Our target is a polymerase beta nucleotidyltransferase domain-containing protein: MINENEKQIIITWAKKFNVRELFVFGSSLEKGSDANDIDLAVRGISPGDFFDFQGKLLRFLSKPVDVINLANKSGFTEAIEKNGVKIYEHTA

We start from this minibinder of 64 residues: SRRKPRRVFVLFVSSVLKHFGVGARRARRIAKELWEKDIKGKSEKEVDEVIDRIAAAVKEILEQ

In silico complex, binder last:
């Protein structure tokens, strides 16, 4: 499970990159584990900005980070949208 | 916060390679080989700069 400091770092960068929505999924939702990778999915970021965003998260978080761009719809991304927890959504 | 620049670099490069169609296992192997050949020994700041250069190049490719 991600802690509050990790969550705030993620939200800070999501805002800077104008991300529309951000979800946590996978092992990041499991209680009692601090050694997990951080698994994120994002919507509303251009393909060109996506890797810069991922690079920032990898550098500013102390855990490995895996980011999925939801722009490419698939059964996997549909499962993330269904079962993930939205921790950030741009309003306005 | 403490980061492991090798892990950061390998994960970043792997994600880029996968986006361009390289299989996950091969992408990680290539990223590790690139680290060992060209990146190992650089400071954390220098590795960050390499990552930024790669991200900028990828952005240019994807936006044109």
């Amino acid at each position: 499970m991600i802690n509050e400091n990790e969550k705030q770092i993620i939200i800070t960068w999501a805002k800077k990159f104008n991300v529309r929505e951000l979800f946590v999924f996978g092992s990041s939702l499991e209680k009692g584990s601090d050694a997990n990778d951080i698994d994120l999915a994002v919507r509303g970021i251009s393909p060109g900005d996506f890797f810069d965003f991922q690079g920032k998260l990898l550098r500013f978080l102390s855990k490995p980070v895996d980011v999925i761009n939801l722009a490419n719809k698939s059964g996997f991304t549909e499962a993330i949208e269904k079962n993930g927890v939205k921790i950030y959504e741009h309003t306005a | 916060s403490r980061r492991k620049p090798r892990r950061v670099f390998v994960l970043f490069v792997s994600s880029v390679l996968k986006h361009f169609g390289v299989g996950a296992r091969r992408a990680r192997r290539i990223a590790k080989e690139l680290w060992e050949k060209d990146i190992k020994g650089k400071s954390e700041k220098e590795v960050d700069e390499v990552i930024d250069r790669i991200a900028a190049a990828v952005k240019e490719i994807l936006e044109q």

The site runs from S46 to P64 of the target. A helix there offers the hydrophobic F51 and L58, the acidic D49 and D52, and the basic K56 and R59, then gives way to a loop. The binder lays its first and third helices against this surface. Every structure and outcome we discuss is computed, and none is measured.

## Mutant 1: R7I, F12L, S15E

We begin in the first helix, where R7 hydrogen-bonds to the backbone of target S62, F12 rests on target F51, G55 and L58, and S15 hydrogen-bonds to target Q54. Together, R7I, F12L and S15E give a large predicted loss. No reliable pose emerges, and we cannot single out one change.

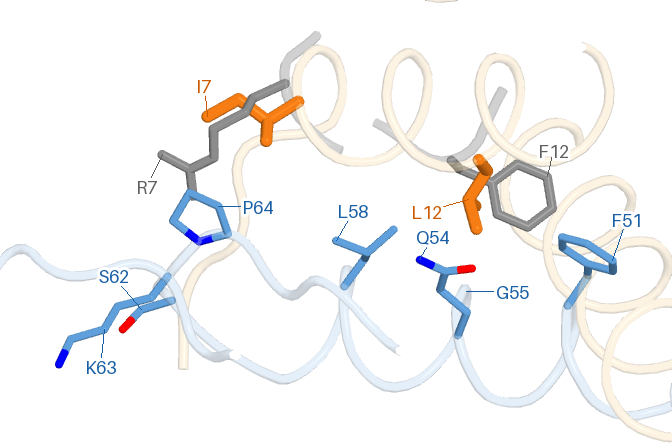
R7I and F12L laid onto the earlier pose, with old side chains gray, new ones orange, and target residues such as F51, L58 and S62 blue. Only one of the repeated predictions is pictured each time, with dashes for its possible hydrogen bonds; the text goes by what most predictions agree on, which may be fewer bonds.

## Mutant 2: V16Y

V16Y replaces a valine that lies against target F51. The predicted loss is again large, and the binder cannot be placed with confidence. Tyrosine is probably too bulky for this spot.

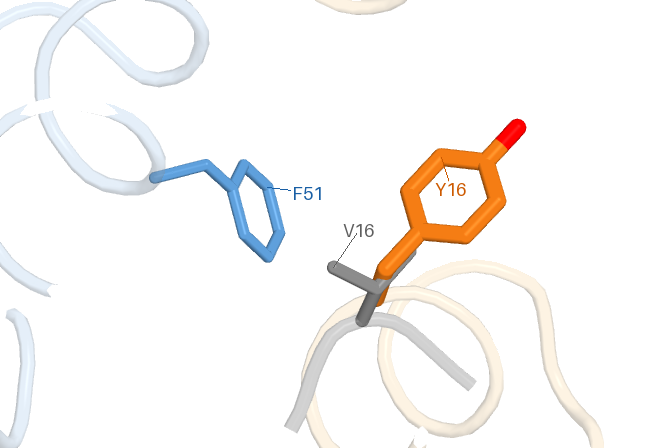
V16Y beside target F51.

## Mutant 3: V16I, H19Y

V16I and H19Y alter two first-helix residues that both touch target F51. This is a predicted gain, and it becomes the best design so far. Both new side chains still meet F51. They may cover its ring more fully, though their contributions are not separated here.

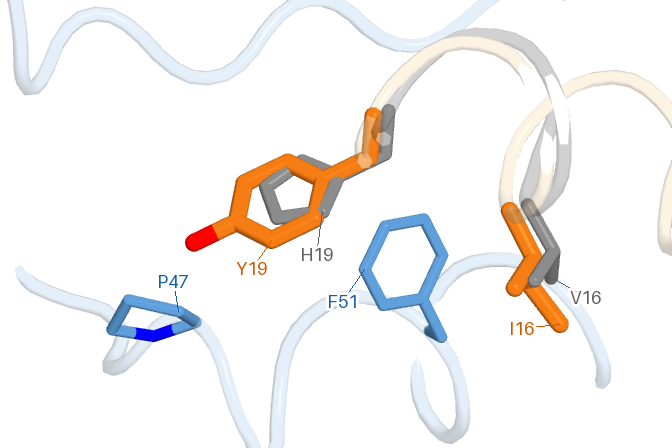
H19Y and V16I with target P47 and F51.

## Mutant 4: K42L

K42L falls in a binder loop, where the lysine makes no lasting contact with the target. We get a predicted gain and carry it forward. The leucine stays off the interface too. Elsewhere, binder K4 takes over from R3 in hydrogen-bonding to the backbone of target R59, and binder R7 regains its starting bond to target S62. How the loop would cause this is unclear.

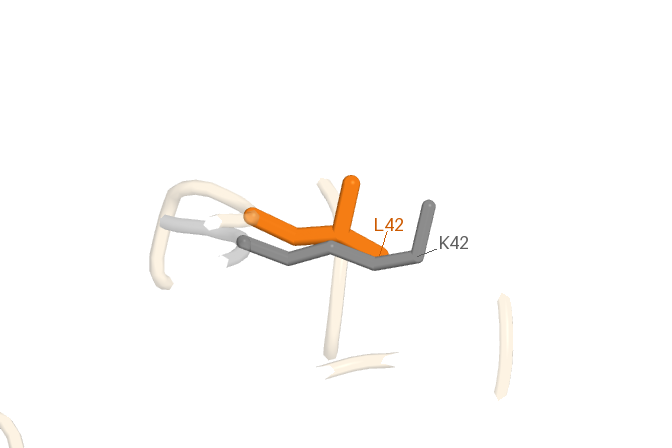
K42L, with no target residue near enough to draw.

## Mutant 5: D52E, E63R

Now we move to the third helix. Binder D52 forms salt bridges with target K56 and R59 while sitting near the target's own D52, and binder E63 lies close to the like-charged target D49. D52E with E63R brings a large predicted loss. The pose shifts, E52 bridges only to R59, and R63 finds no steady partner. The longer acid may fit this charged cluster poorly, but either change could be responsible.

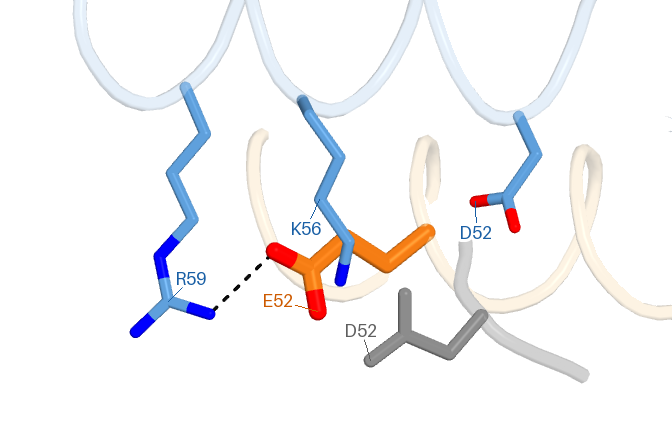
Binder D52E among target D52, K56 and R59.

## Mutant 6: S15A, D52P, E63R

Here D52P and E63R replace those same two acids, while S15A removes the hydroxyl that bonds to target Q54. The result is a large predicted loss, with no dependable pose. Proline cannot form salt bridges and tends to disrupt a helix, which makes it a plausible suspect among the three.

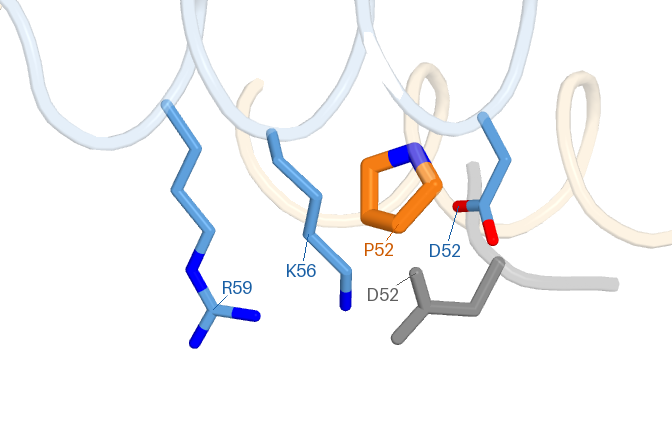
Binder D52P facing target D52, K56 and R59.

## Mutant 7: Y19H, L34I

Y19H restores histidine where tyrosine touches target F51, and L34I alters a second-helix residue outside the interface. A predicted loss follows. H19 still reaches F51, but binder K4 loses its hydrogen bond to target R59 and binder I51 its packing there. The smaller ring could matter, as could a branched isoleucine unsettling the second helix.

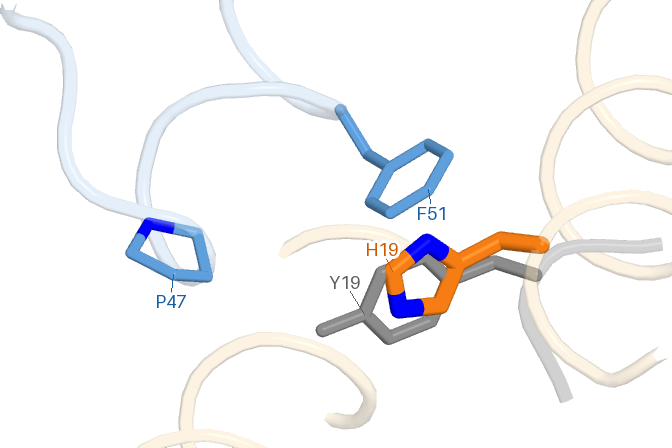
Y19H near target P47 and F51.

## Mutant 8: R26E

R26E reverses a charge in the second helix, at a position with no steady target contact. It comes out as a predicted loss. E26 has no partner on the target either, while binder R3 replaces K4 at the backbone of target R59 and binder V8 comes off that residue. Direct contacts do not explain this result.

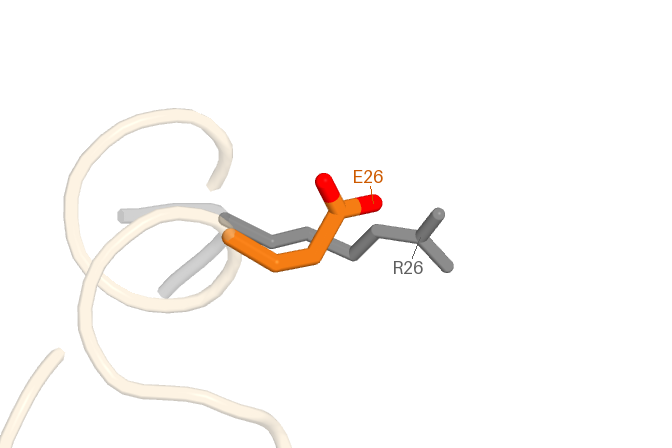
R26E, too far from the target for any of its residues to appear.

## Mutant 9: R7I, I16K, K59L

Binder R7 touches target S62 and P64, binder I16 sits on target F51, and binder K59 lies over target G48 and pairs with target D49. With R7I, I16K and K59L we see a large predicted loss. There is no trustworthy pose to inspect, but putting a charge against F51 while giving up a salt bridge and a hydrogen bond is likely to be costly.

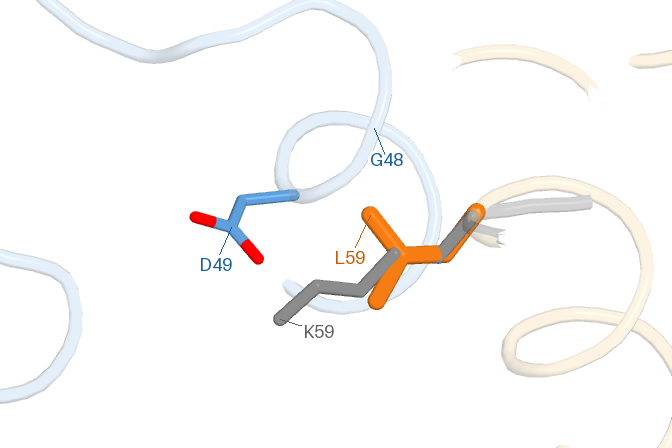
K59L laid onto the earlier pose, beside target G48 and D49.

## Mutant 10: R7L

What does position 7 do on its own? R7L replaces the arginine that bonds to the backbone of target S62 and leans on target P64. The answer is a predicted loss. Leucine only grazes P64 and has no side-chain hydrogen-bond donor, so arginine's reach and polarity seem to suit this loop better.

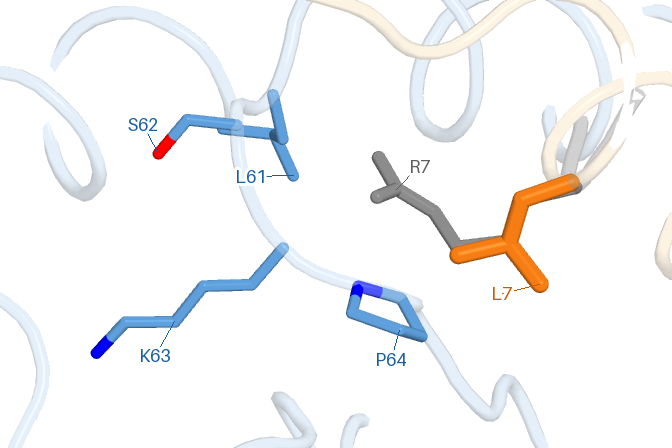
R7L by the target loop from L61 to P64.

## Mutant 11: R3E, L11D, L62I

At this point binder R3 has no steady contact, L11 rests on target L58 and P64, and binder L62 covers target P47, G48 and F51. R3E, L11D and L62I produce a predicted gain, and all three enter the best design so far.

E3 stays clear of the target, D11 still touches L58, and I62 keeps the leucine's partners. Binder K4 now lies against target R59, although binder R7 loses its bond to target S62. Less positive charge on the first helix may ease its approach to R59, or isoleucine may fit better.

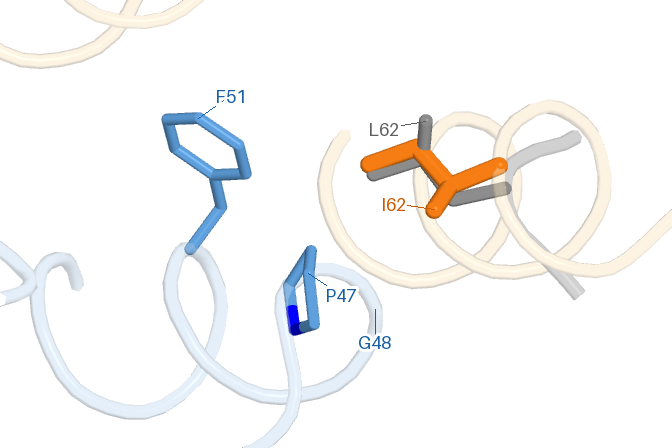
L62I against target P47, G48 and F51.

## Mutant 12: V8D

V8D puts an acid in place of the valine that contacts target L58 and R59. This gives a predicted loss. D8 keeps both contacts and binder D48 gains a salt bridge to R59, but binder K4 lets go of target R59 and L61. Partly burying a carboxylate probably costs more than the new bridge returns.

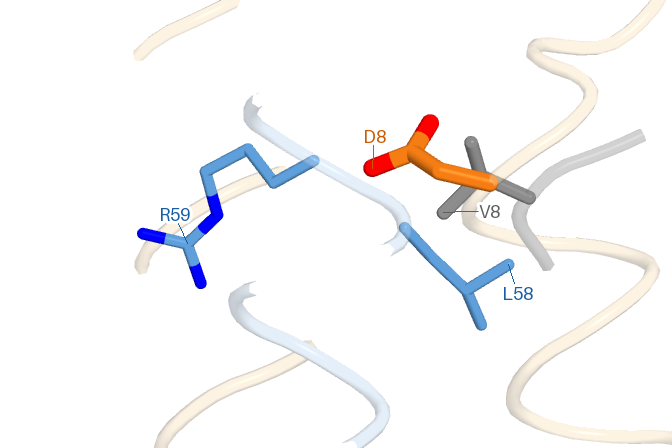
V8D with target L58 and R59.

## Mutant 13: A55I, K59R, E63I

Back on the third helix, A55 touches target D52, K59 meets target G48 and D49, and E63 sits near that same D49. Combining A55I, K59R and E63I leads to a predicted loss. The new arginine bridges to both target acids, I55 stays on target D52, and I63 has no steady contact. Meanwhile binder V8 leaves target R59 and binder D11 leaves target L58. Extra bulk at 55 may be tilting the binder.

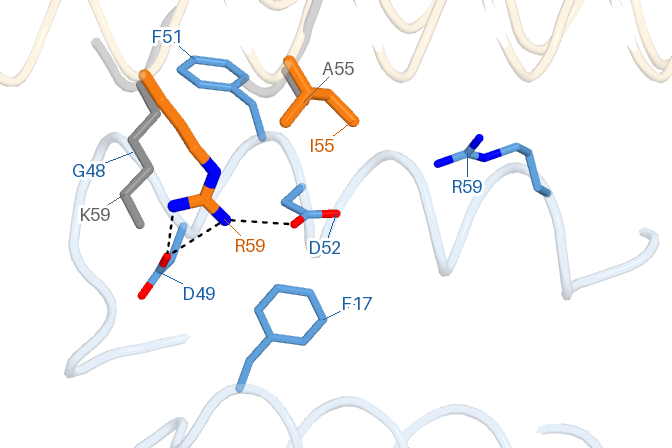
K59R and A55I with target residues including G48, D49, F51 and D52.

## Mutant 14: Y19R, E63Y

Y19R replaces the ring on target F51, and E63Y replaces the acid near target D49. The pair yields a predicted loss, even though Y63 hydrogen-bonds to target S46 and the backbone of target G48. R19 still touches F51, but a flexible, charged side chain may cover it less well.

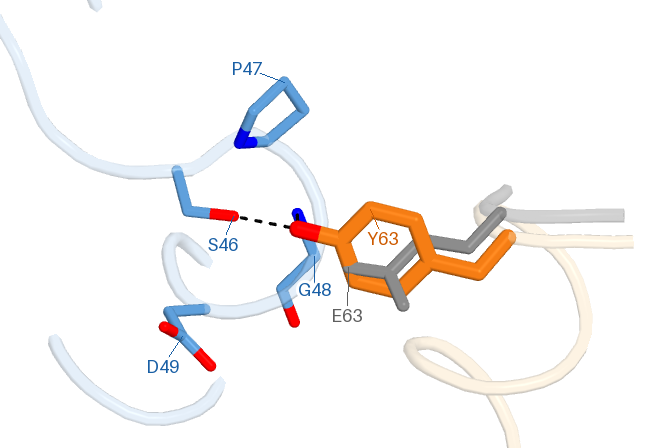
E63Y alongside target S46, P47, G48 and D49.

## Mutant 15: F12V, V58L, I62T

F12V, V58L and I62T change three binder residues that surround target F51. We find a large predicted loss. The new leucine keeps that contact, but V12 and T62 both lose it and merely brush nearby target residues. Shrinking these two side chains probably hollows out the hydrophobic centre of the interface.

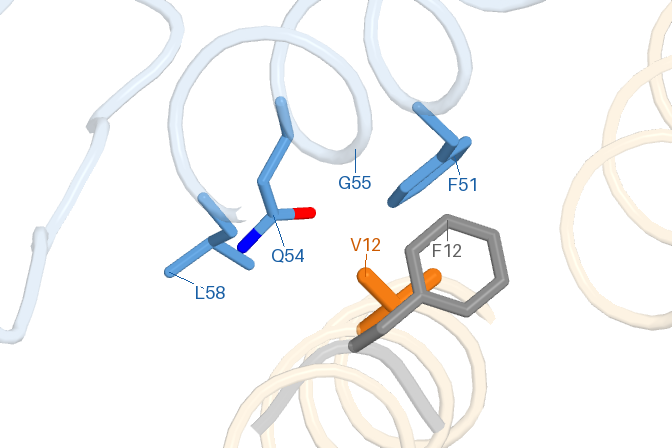
F12V opposite target F51, Q54, G55 and L58.

## Mutant 16: K59R

Now K59R comes alone, replacing the lysine that meets target G48 and D49. The prediction is essentially unchanged, so lysine stays. Arginine keeps those contacts and adds a bond to the G48 backbone and a salt bridge to target D52, with no evident benefit. This suggests that the loss in mutant 13 involves A55I or E63I.

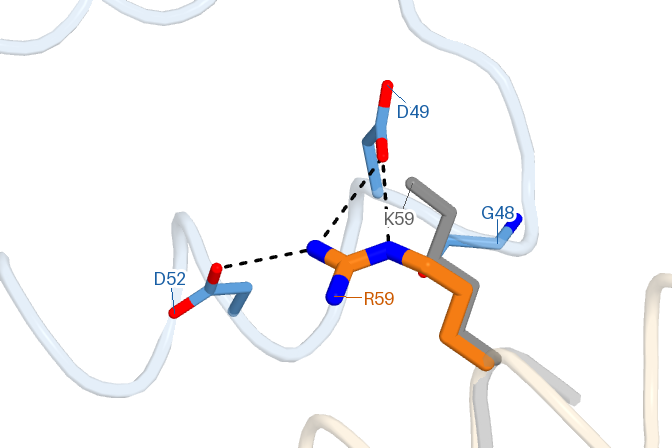
K59R with target G48, D49 and D52.

## Mutant 17: I16V, Y19H, V58A

I16V and Y19H restore two starting residues, and V58A trims a third side chain, all at positions touching target F51. The outcome is about level, and we keep the best design so far. V16 and H19 hold their contacts, A58 hardly reaches F51, and binder E63 settles against target G48. The advantage seen in mutant 3 apparently depends on the surrounding residues.

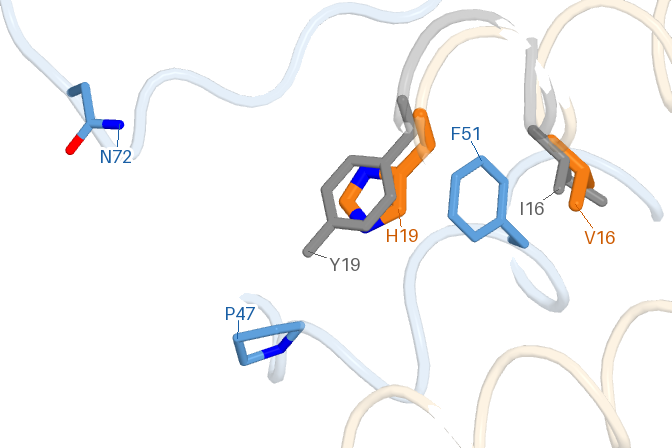
Y19H and I16V with target P47, F51 and N72.

## Mutant 18: A55L

A55L enlarges the alanine facing target D52. That brings a predicted loss. Leucine touches both target F51 and D52, and binder K59 gains a bridge to that acid, but binder D48 loses its backbone hydrogen bond to target R59 and binder I51 its packing there. As with A55I, a larger side chain may wedge other contacts apart.

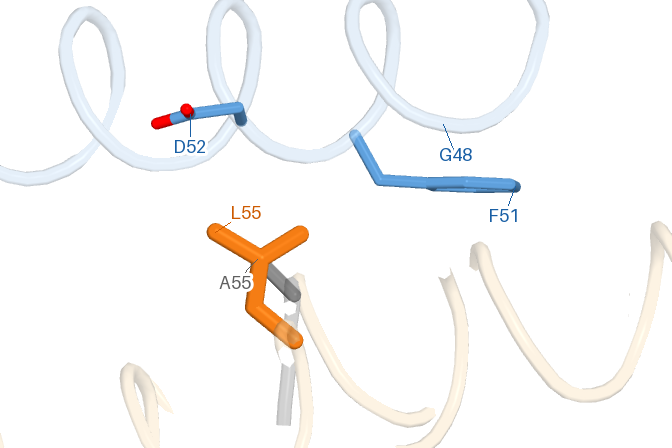
A55L near target G48, F51 and D52.

## Mutant 19: I16Q, I51V, I62E

Binder I16 rests on target F51, I51 on target R59, and I62 on target P47, G48 and F51. For I16Q, I51V and I62E, the predicted loss is large. Q16 stays on F51, V51 only skims target G55, and E62 keeps P47 and G48 but loses F51. Polar side chains probably suit this hydrophobic patch poorly, though the shorter V51 may contribute.

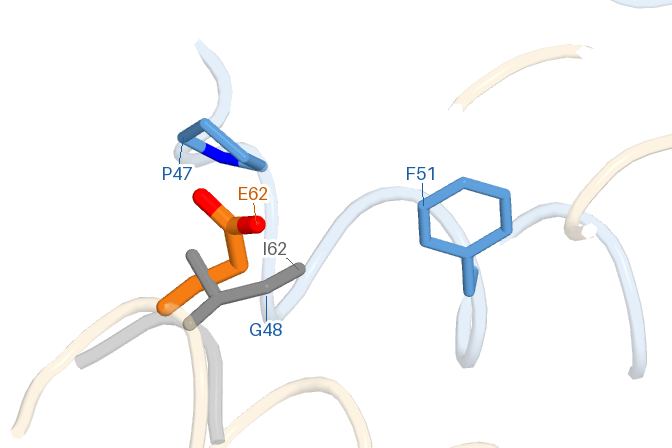
I62E beside target P47, G48 and F51.

## What this target wants

The best design overall is mutant 11, a large predicted gain over the start with a confidently modelled interface. It carries R3E, L11D, V16I, H19Y, K42L and L62I: SREKPRRVFVDFVSSILKYFGVGARRARRIAKELWEKDIKGLSEKEVDEVIDRIAAAVKEIIEQ

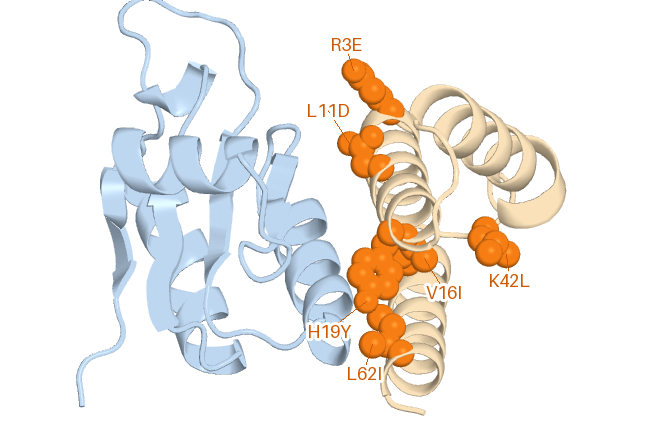
The final complex, with the target pale blue, the binder pale orange, and side chains that differ from the start as orange spheres.

The predictions favor a hydrophobic collar around target F51, built from binder F12, isoleucine or valine at 16, and isoleucine or leucine at 62. Y19 and V58 complete it, though histidine and alanine are tolerated there in one combination. Beside target L58, they prefer valine to aspartate at binder position 8, while position 11 can accept the acid.

Around that core, the favored design keeps polar contacts: K4 to the backbone of target R59 and L61, S15 to target Q54, binder D52 to target K56 and R59, and lysine or arginine at 59 to target D49. Binder D48 and I51 also hold target R59, and binder R7 reaches target P64.

The predictions argue against tyrosine at 16 and extra bulk at 55. Less directly, they argue against smaller residues at 12, polar ones at 16 or 62, and replacing binder D52. Away from the interface, they favor leucine at 42 and keeping R26. An added salt bridge or hydrogen bond is not enough for a predicted gain, especially when existing contacts slip.